The starting design was a 125-residue nanobody, modelled with all three CDR loops against a DUF1027 domain-containing protein from Jeotgalicoccus.

Target sequence: MITIDHMNFELVENYRDAFDEKVFIEKYSELLNKYDYIVGDVGYEKLRLAGFYKNSKRKVEPDKRVNAIEEYLNEYCNFGCAYFILRKVSKQELKEQAEKSVPEPTEEVNEEAGS

Starting nanobody: DVQLVESGGGLVNPGGSLRLSCAASGRDAGDYNMGWFRQAPGKEREFVVAIGLLGRTIDAVSLEGRFTISRDNAKNTVYLQINSLRPEDTAVYYCASLRSVDYDDKDMLNYVAYWGQGTLVTVSS

Modelled complex:
């Protein structure tokens, strides 16, 4: 679980260990606040960030939906480059996860996407 | 609120093939990582194969590539193609949504957000 500007993000894909929280926080811009997903890639030495909306979101451009991420990555770097995907976790979803989850034993697997 | 309903299970002969379907419904059903798991009688549920948001897949090495996941986003449906069926493949097969897919080495069972109800595959001897 990553928290920035009172928003919470869950790491939902990580390919070739692309995600570095410190670097992400340094590159984050409030212009990304409005998106449902943040994609990061490191194909050219530096982290590049882009925002995307849920596929179901009404009245958004098709090239800003989740299903456009593949084309986005291919234009700048081959599918072989390291990338990650973060999903914004709503306050309601956080409440539901907290109410539903009974504390696990301390040796529970630590997931980067949080739980 | 994602609901997952599997179908396509049944009785098949050894060496045969079977295609399972998993229809996802509810809000944002097409915006999840998806996977297939199975549980043989008396055994723990085990990971079979997963597909990420961009279509990249990862499978359990022990299954020798006989299991292929695919997705049709227009229908919010994932499929499991099972080839060269063996009696030991007899199990209840579960579709699942996944919070995360880490392609580098992770236990997929810990990433499950929602389970389907399961569909039984029986491979006769």
């Amino acid at each position: 679980m990553i928290t920035i500007d009172h928003m919470n993000f869950e790491l939902v894909e990580n390919y070739r260990d692309a995600f570095d929280e410190k670097v992400f926080i340094e590159k984050y811009s409030e212009l990304l606040n409005k998106y449902d997903y943040i994609v990061g890639d490191v194909g050219y030495e530096k982290l590049r960030l882009a925002g995307f909306y849920k596929n179901s979101k009404r009245k958004v451009e098709p090239d800003k939906r989740v299903n456009a991420i593949e084309e986005y990555l291919n234009e700048y770097c081959n599918f072989g480059c390291a990338y990650f995907i973060l999903r914004k976790v709503s306050k309601q979803e956080l409440k539901e996860q907290a109410e539903k989850s009974v504390p696990e034993p301390t040796e529970e697997v630590n997931e980067e996407a949080g739980s | 609120d994602v609901q997952l309903v599997e179908s396509g299970g049944g009785l098949v002969n050894p060496g045969g093939s079977l295609r399972l379907s998993c229809a996802a419904s509810g809000r944002d059903a097409g915006d999840y990582n998806m996977g297939w798991f199975r549980q043989a009688p008396g055994k723990e549920r085990e990971f079979v194969v997963a597909i990420g948001l961009l279509g990249r897949t990862i499978d359990a090495v022990s299954l020798e590539g006989r299991f292929t996941i695919s997705r049709d986003n227009a229908k919010n449906t994932v499929y499991l193609q099972i080839n060269s069926l063996r009696p030991e493949d007899t199990a209840v097969y579960y579709c699942a949504s996944l919070r995360s897919v880490d392609y580098d080495d992770k236990d997929m069972l810990n990433y499950v957000a929602y389970w389907g109800q399961g569909t039984l595959v029986t491979v006769s001897s």

CDR1 lay against the target's K54–S56 loop, CDR2 set two leucines on target V66, I69, Y83 and I85, and CDR3 paired backbone to backbone with the target strand at V12 and N14. Numbering is sequential along each chain, with no antibody scheme, and residues not marked as the target's are the binder's.

Nothing was measured: the structures were predicted, and each outcome came from comparing the computed interfaces. Each design was made from, and judged against, the best so far, called the parent.

## Design 1: G52→K and R56→V

In CDR2, G52 grazed target E13, while R56 packed against and hydrogen-bonded to target Y15. Swapping both left predicted binding about the same, and the parent stayed. K52 formed a salt bridge with target E13, V56 made no lasting contact, and the pose shifted. Gain and loss may have cancelled.

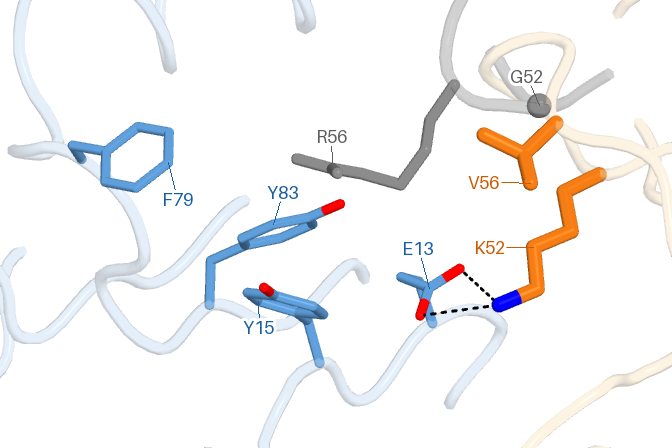
G52→K and R56→V, with old side chains gray, new ones orange, and target E13, Y15, F79 and Y83 blue. The close-ups each come from a single predicted structure, whose polar contacts are dashed; the text follows the consensus of the predictions, so the two can differ.

## Design 2: D31→E

D31 in CDR1 rested on target K54 and N55, hydrogen-bonding to the latter and, through its own backbone, to target Y37. Glutamate gave a better predicted binder, which became the parent. In a shifted pose, E31 kept the loop contacts and bonded to target Y37 with its side chain. The extra methylene probably gave the acid a more comfortable reach.

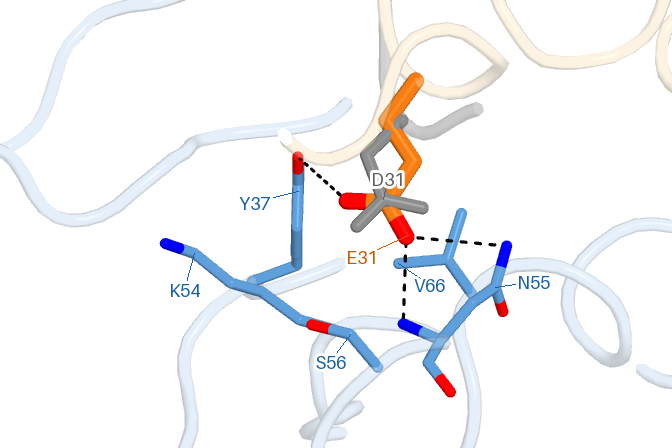
D31→E among target Y37, K54, N55, S56 and V66.

## Design 3: V101→I

V101 in CDR3 paired its backbone with target V12 and N14. The isoleucine design was a better predicted binder and was carried forward. I101 made the same bonds, so the contacts did not explain the gain. Both residues are beta-branched and suit an extended strand, and the larger may have buried more surface.

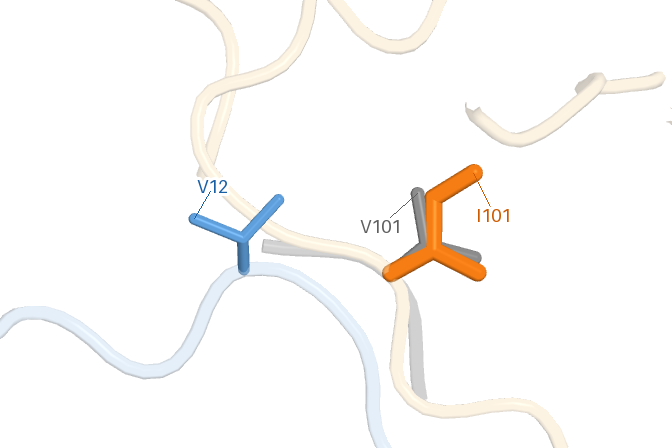
V101→I beside target V12.

## Design 4: I58→Y

I58 in CDR2 had no consistent contact with the target. With tyrosine there, the nanobody was a poorer predicted binder, and the swap was dropped. Y58 found no partner either, while Y103 stopped packing against target E13. The cost was presumably indirect.

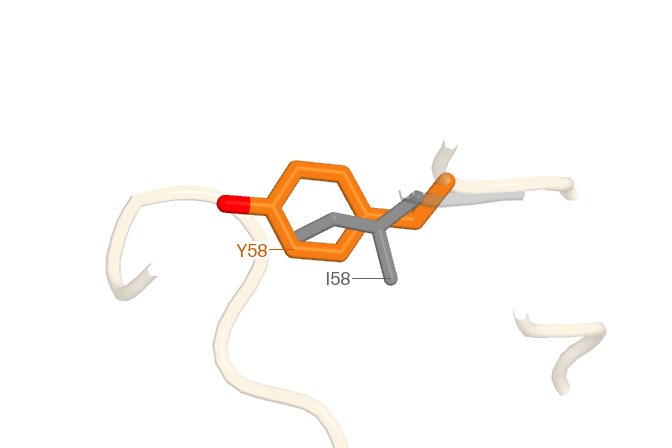
I58→Y, with no target residue near enough to draw.

## Design 5: Y103→G

Y103 in CDR3 lay against target E13 and Y15, hydrogen-bonded to the former, and paired its backbone with target N14. Removing the ring made little difference to predicted binding, and the parent was retained. G103 held none of these contacts, but the pose shifted and R27 gained a salt bridge with target E93. Such rearrangements may have offset the loss.

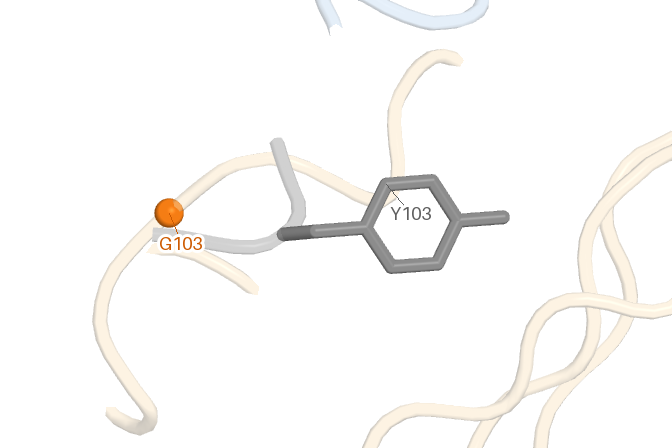
Y103→G, with the old binder laid onto the new pose.

## Design 6: E31→D

E31 hydrogen-bonded to target Y37 and N55 and leaned on target K54. Restoring aspartate, now alongside I101, produced a poorer predicted binder, so glutamate stayed. D31 had no stable contact, and R56 lost its bond to target Y15. Since the charge was unchanged, side-chain length again seemed to matter.

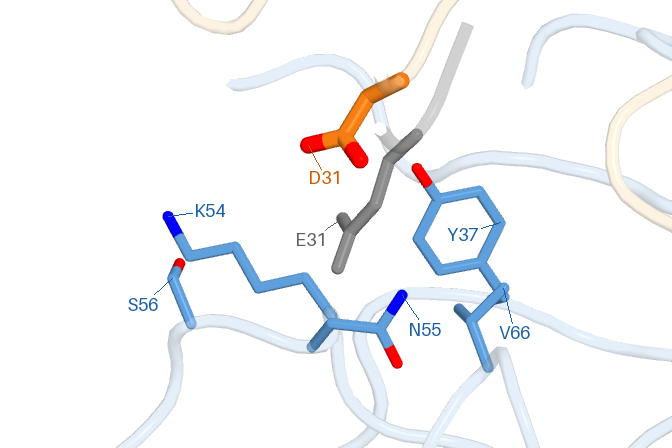
E31→D near target Y37, K54 and N55.

## Design 7: N33→P and D105→V

N33 in CDR1 hydrogen-bonded to the backbone of target V12, while D105 in CDR3 had no regular partner. Together the swaps made a better predicted binder, and both entered the parent. P33 packed against target V12, V105 remained unengaged, and Y32 settled on target R87, although E31 lost side-chain bonds. Proline may have stiffened the loop and offered a nonpolar surface, but neither swap was tested alone.

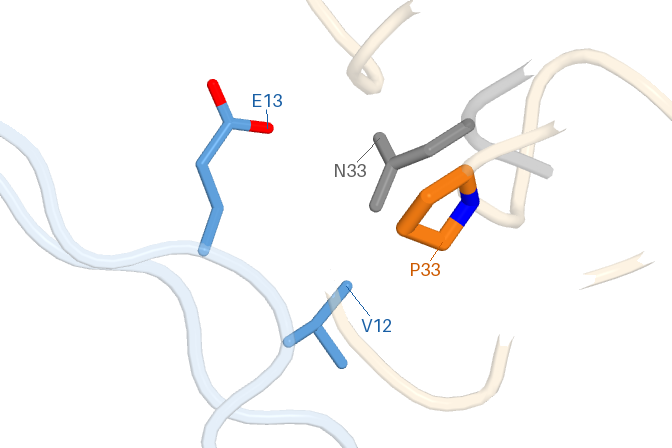
N33→P beside target V12 and E13.

## Design 8: G30→L

G30 in CDR1 only brushed target V66. Leucine yielded a poorer predicted binder and was not kept. Despite its size, L30 found no lasting contact, and the pose shifted. The loop may have depended on glycine's backbone freedom.

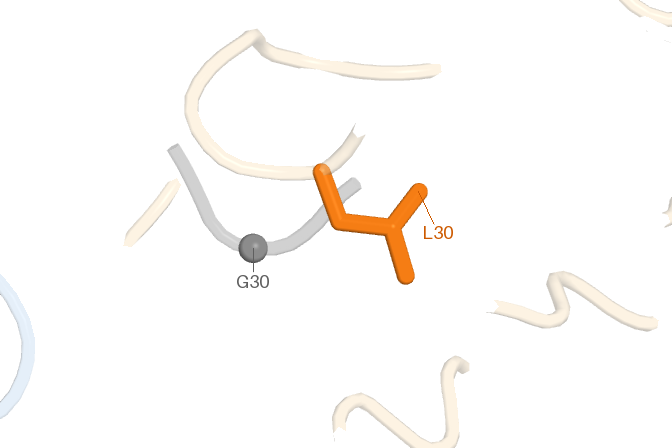
G30→L, with the old binder superimposed on the new pose.

## Design 9: D104→F

D104 in CDR3 had begun near the like-charged target D17 but had no persistent contact in this parent. The phenylalanine design was an equivalent predicted binder, and the parent stood. F104 made no persistent contact either, suggesting that this position contributed little.

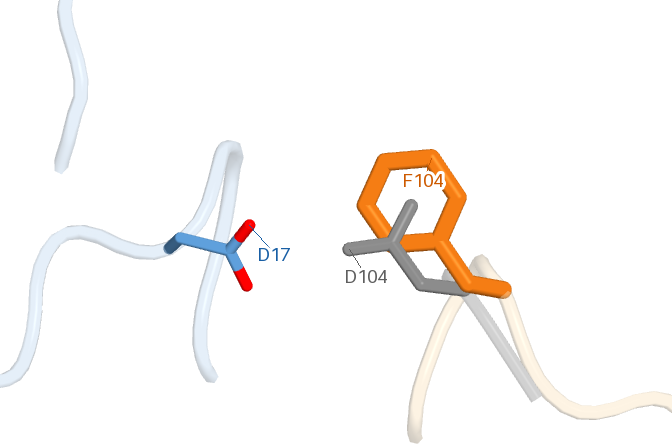
D104→F near target D17.

## Design 10: L54→F

L54 in CDR2 nestled among target I69, E70, Y83 and I85, where helix and strand residues met. Phenylalanine made a far poorer predicted binder and was discarded. F54 reached target L73 but lost target I69 and I85, and R99 lost a salt bridge with target E10. The flat ring apparently fitted this largely hydrophobic patch less well than leucine's branched tip.

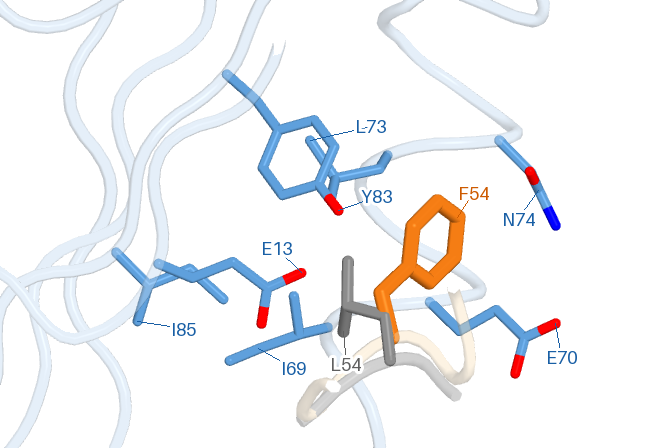
L54→F among target I69, E70, L73, Y83 and I85.

## Design 11: R56→E

R56 lay against target Y15 and hydrogen-bonded to it. Reversing the charge gave neither a better nor a poorer predicted binder, so arginine remained. E56 kept the packing without the bond, and D102 gained contact with target L11 and N14. A positive charge here seemed dispensable.

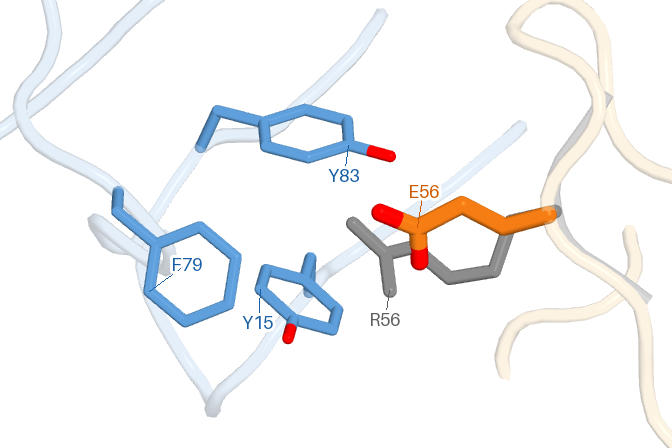
R56→E beside target Y15, F79 and Y83.

## Design 12: G52→H and L54→I

G52 skimmed target E13, and L54 covered target I69, E70, Y83 and I85. The double swap was a poorer predicted binder and was set aside. H52 packed against and hydrogen-bonded to target E13, while Y103 lost its own bond to that residue. I54 missed target I85, perhaps because isoleucine branches closer to the backbone. Either swap could have carried the cost.

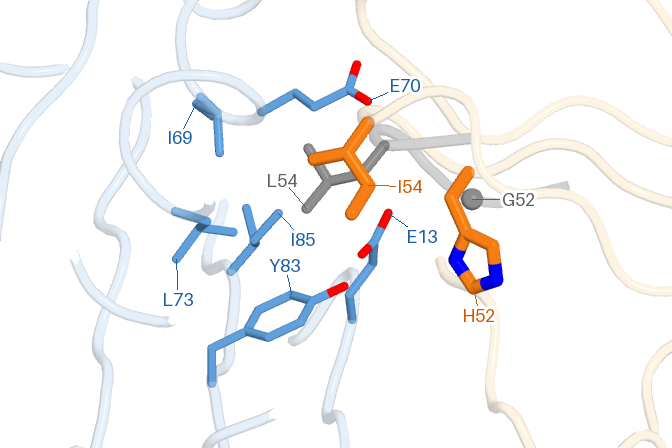
G52→H and L54→I with target E13, I69, E70, Y83 and I85.

## Design 13: D102→S

D102 in CDR3 had no steady partner on the target. Serine gave a better predicted binder, the new parent. S102 was no more engaged, but the R99 backbone bonded to target R87, and Y103 traded its bond with target E13 for one to the backbone of target N14. Removing a charge near an acidic strand may have let the loop settle differently.

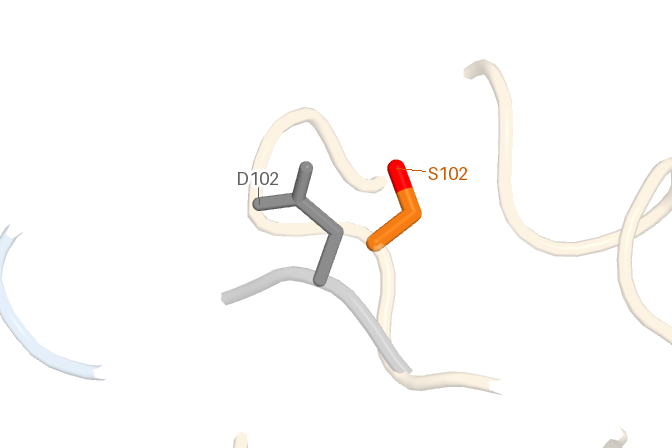
D102→S, with no target residue close enough to show.

## Design 14: L54→F

In the parent carrying S102, L54 still touched target I69, E70, Y83 and I85. A poorer predicted binder again resulted from phenylalanine, and leucine stayed. F54 gained target L73 and N74 at the expense of target I69 and I85. Losing the same two isoleucines twice suggested a mismatch of shape.

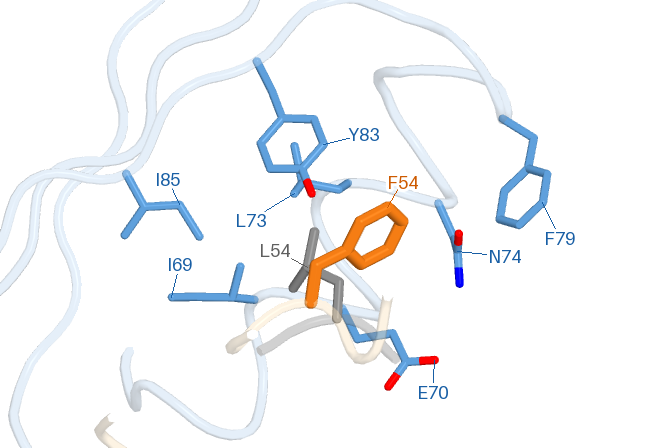
L54→F among target I69, E70, L73, N74, Y83 and I85.

## Design 15: L53→T and L54→G

L53 packed against target Y37 and I85 and bonded through its backbone to target E13, while L54 occupied its usual patch. Replacing both made a poorer predicted binder, and the parent was unchanged. In a shifted pose, T53 kept its bond and still touched target I85, but G54 offered only a backbone bond to target E13. That bond probably could not repay the lost hydrophobic burial.

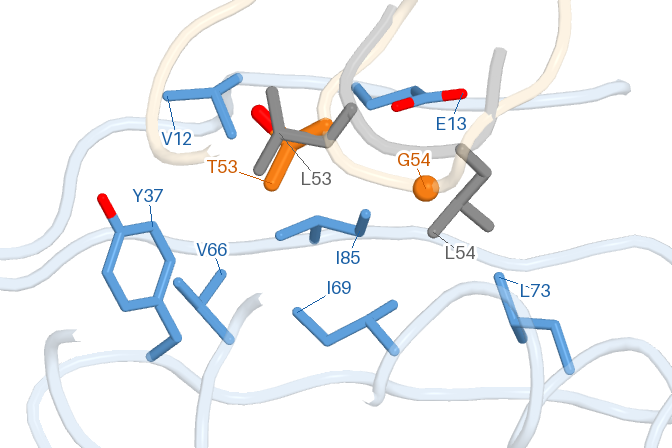
L53→T and L54→G with target E13, Y37, I69 and I85.

## Design 16: E31→K

E31 rested on target K54, N55 and V66, with its backbone bonded to target Y37. The lysine design was a far poorer predicted binder and went no further. K31 lost those contacts and lay near target R87; the pose shifted, and both CDR2 leucines lost some packing. Repulsion in this basic region was the likely cause.

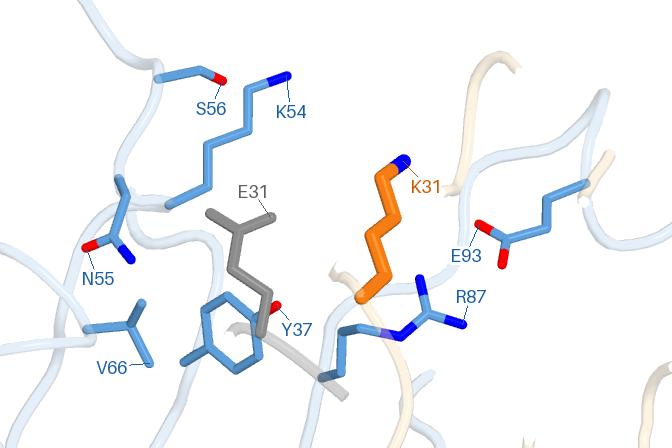
E31→K with target Y37, K54, N55, V66 and R87.

## Design 17: G52→H

G52, in glancing contact with target E13, was this time swapped alone. The result was a far poorer predicted binder, so glycine stayed. H52 packed against target E13, but the pose shifted and I101 lost its backbone pairing with target V12. The rigid ring may have displaced the binder in a way that the flexible lysine of design 1, accompanied by R56→V, had not.

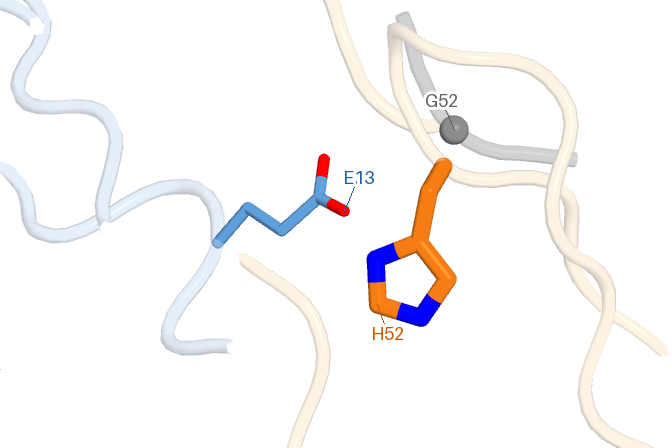
G52→H beside target E13.

## Design 18: S100→D

S100 in CDR3 sat against target V12. Aspartate made the nanobody a poorer predicted binder and was not adopted. D100 only grazed target L11 and V12, the pose shifted, and R99 and Y103 lost the bonds gained in design 13. A carboxylate probably suited these nonpolar neighbors poorly, especially with target E10 nearby.

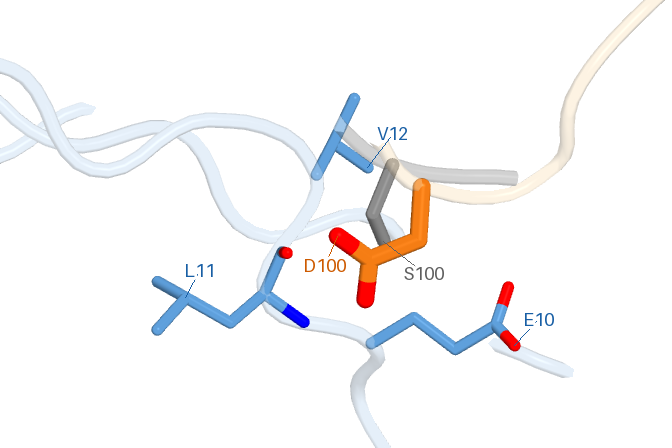
S100→D near target E10, L11 and V12.

## What the predictions favored

The best overall was design 13, a far better predicted binder than the start, with a confidently modelled interface. It carried D31→E, N33→P, V101→I, D102→S and D105→V.

Final sequence: DVQLVESGGGLVNPGGSLRLSCAASGRDAGEYPMGWFRQAPGKEREFVVAIGLLGRTIDAVSLEGRFTISRDNAKNTVYLQINSLRPEDTAVYYCASLRSISYDVKDMLNYVAYWGQGTLVTVSS

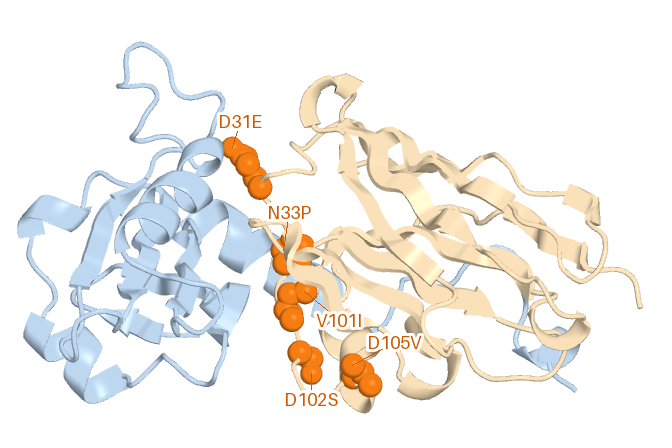
The final complex, with the target pale blue, the binder pale orange, and side chains that differed from the start as orange spheres.

The predictions favored a binder anchored in three places. In CDR1, position 31 did best as glutamate, reaching target Y37 and the K54–N55 loop. P33 lay on target V12, though its benefit was seen only together with V105. In CDR2, leucines at 53 and 54 covered the hydrophobic surface around target I69, Y83 and I85, with glycine retained at 52. In CDR3, isoleucine was preferred to valine at 101, whose backbone paired with target V12, and small neutral serines were preferred to aspartates on either side. R99 added a salt bridge with target E10, but was never varied.

Positions 56, 103 and 104 tolerated the swaps tried. The changes to avoid, by these predictions, were a positive charge or shorter acid at 31, leucine at 30, histidine at 52, tyrosine at 58, aspartate at 100 or 102, phenylalanine at 54, and trimming both CDR2 leucines at once.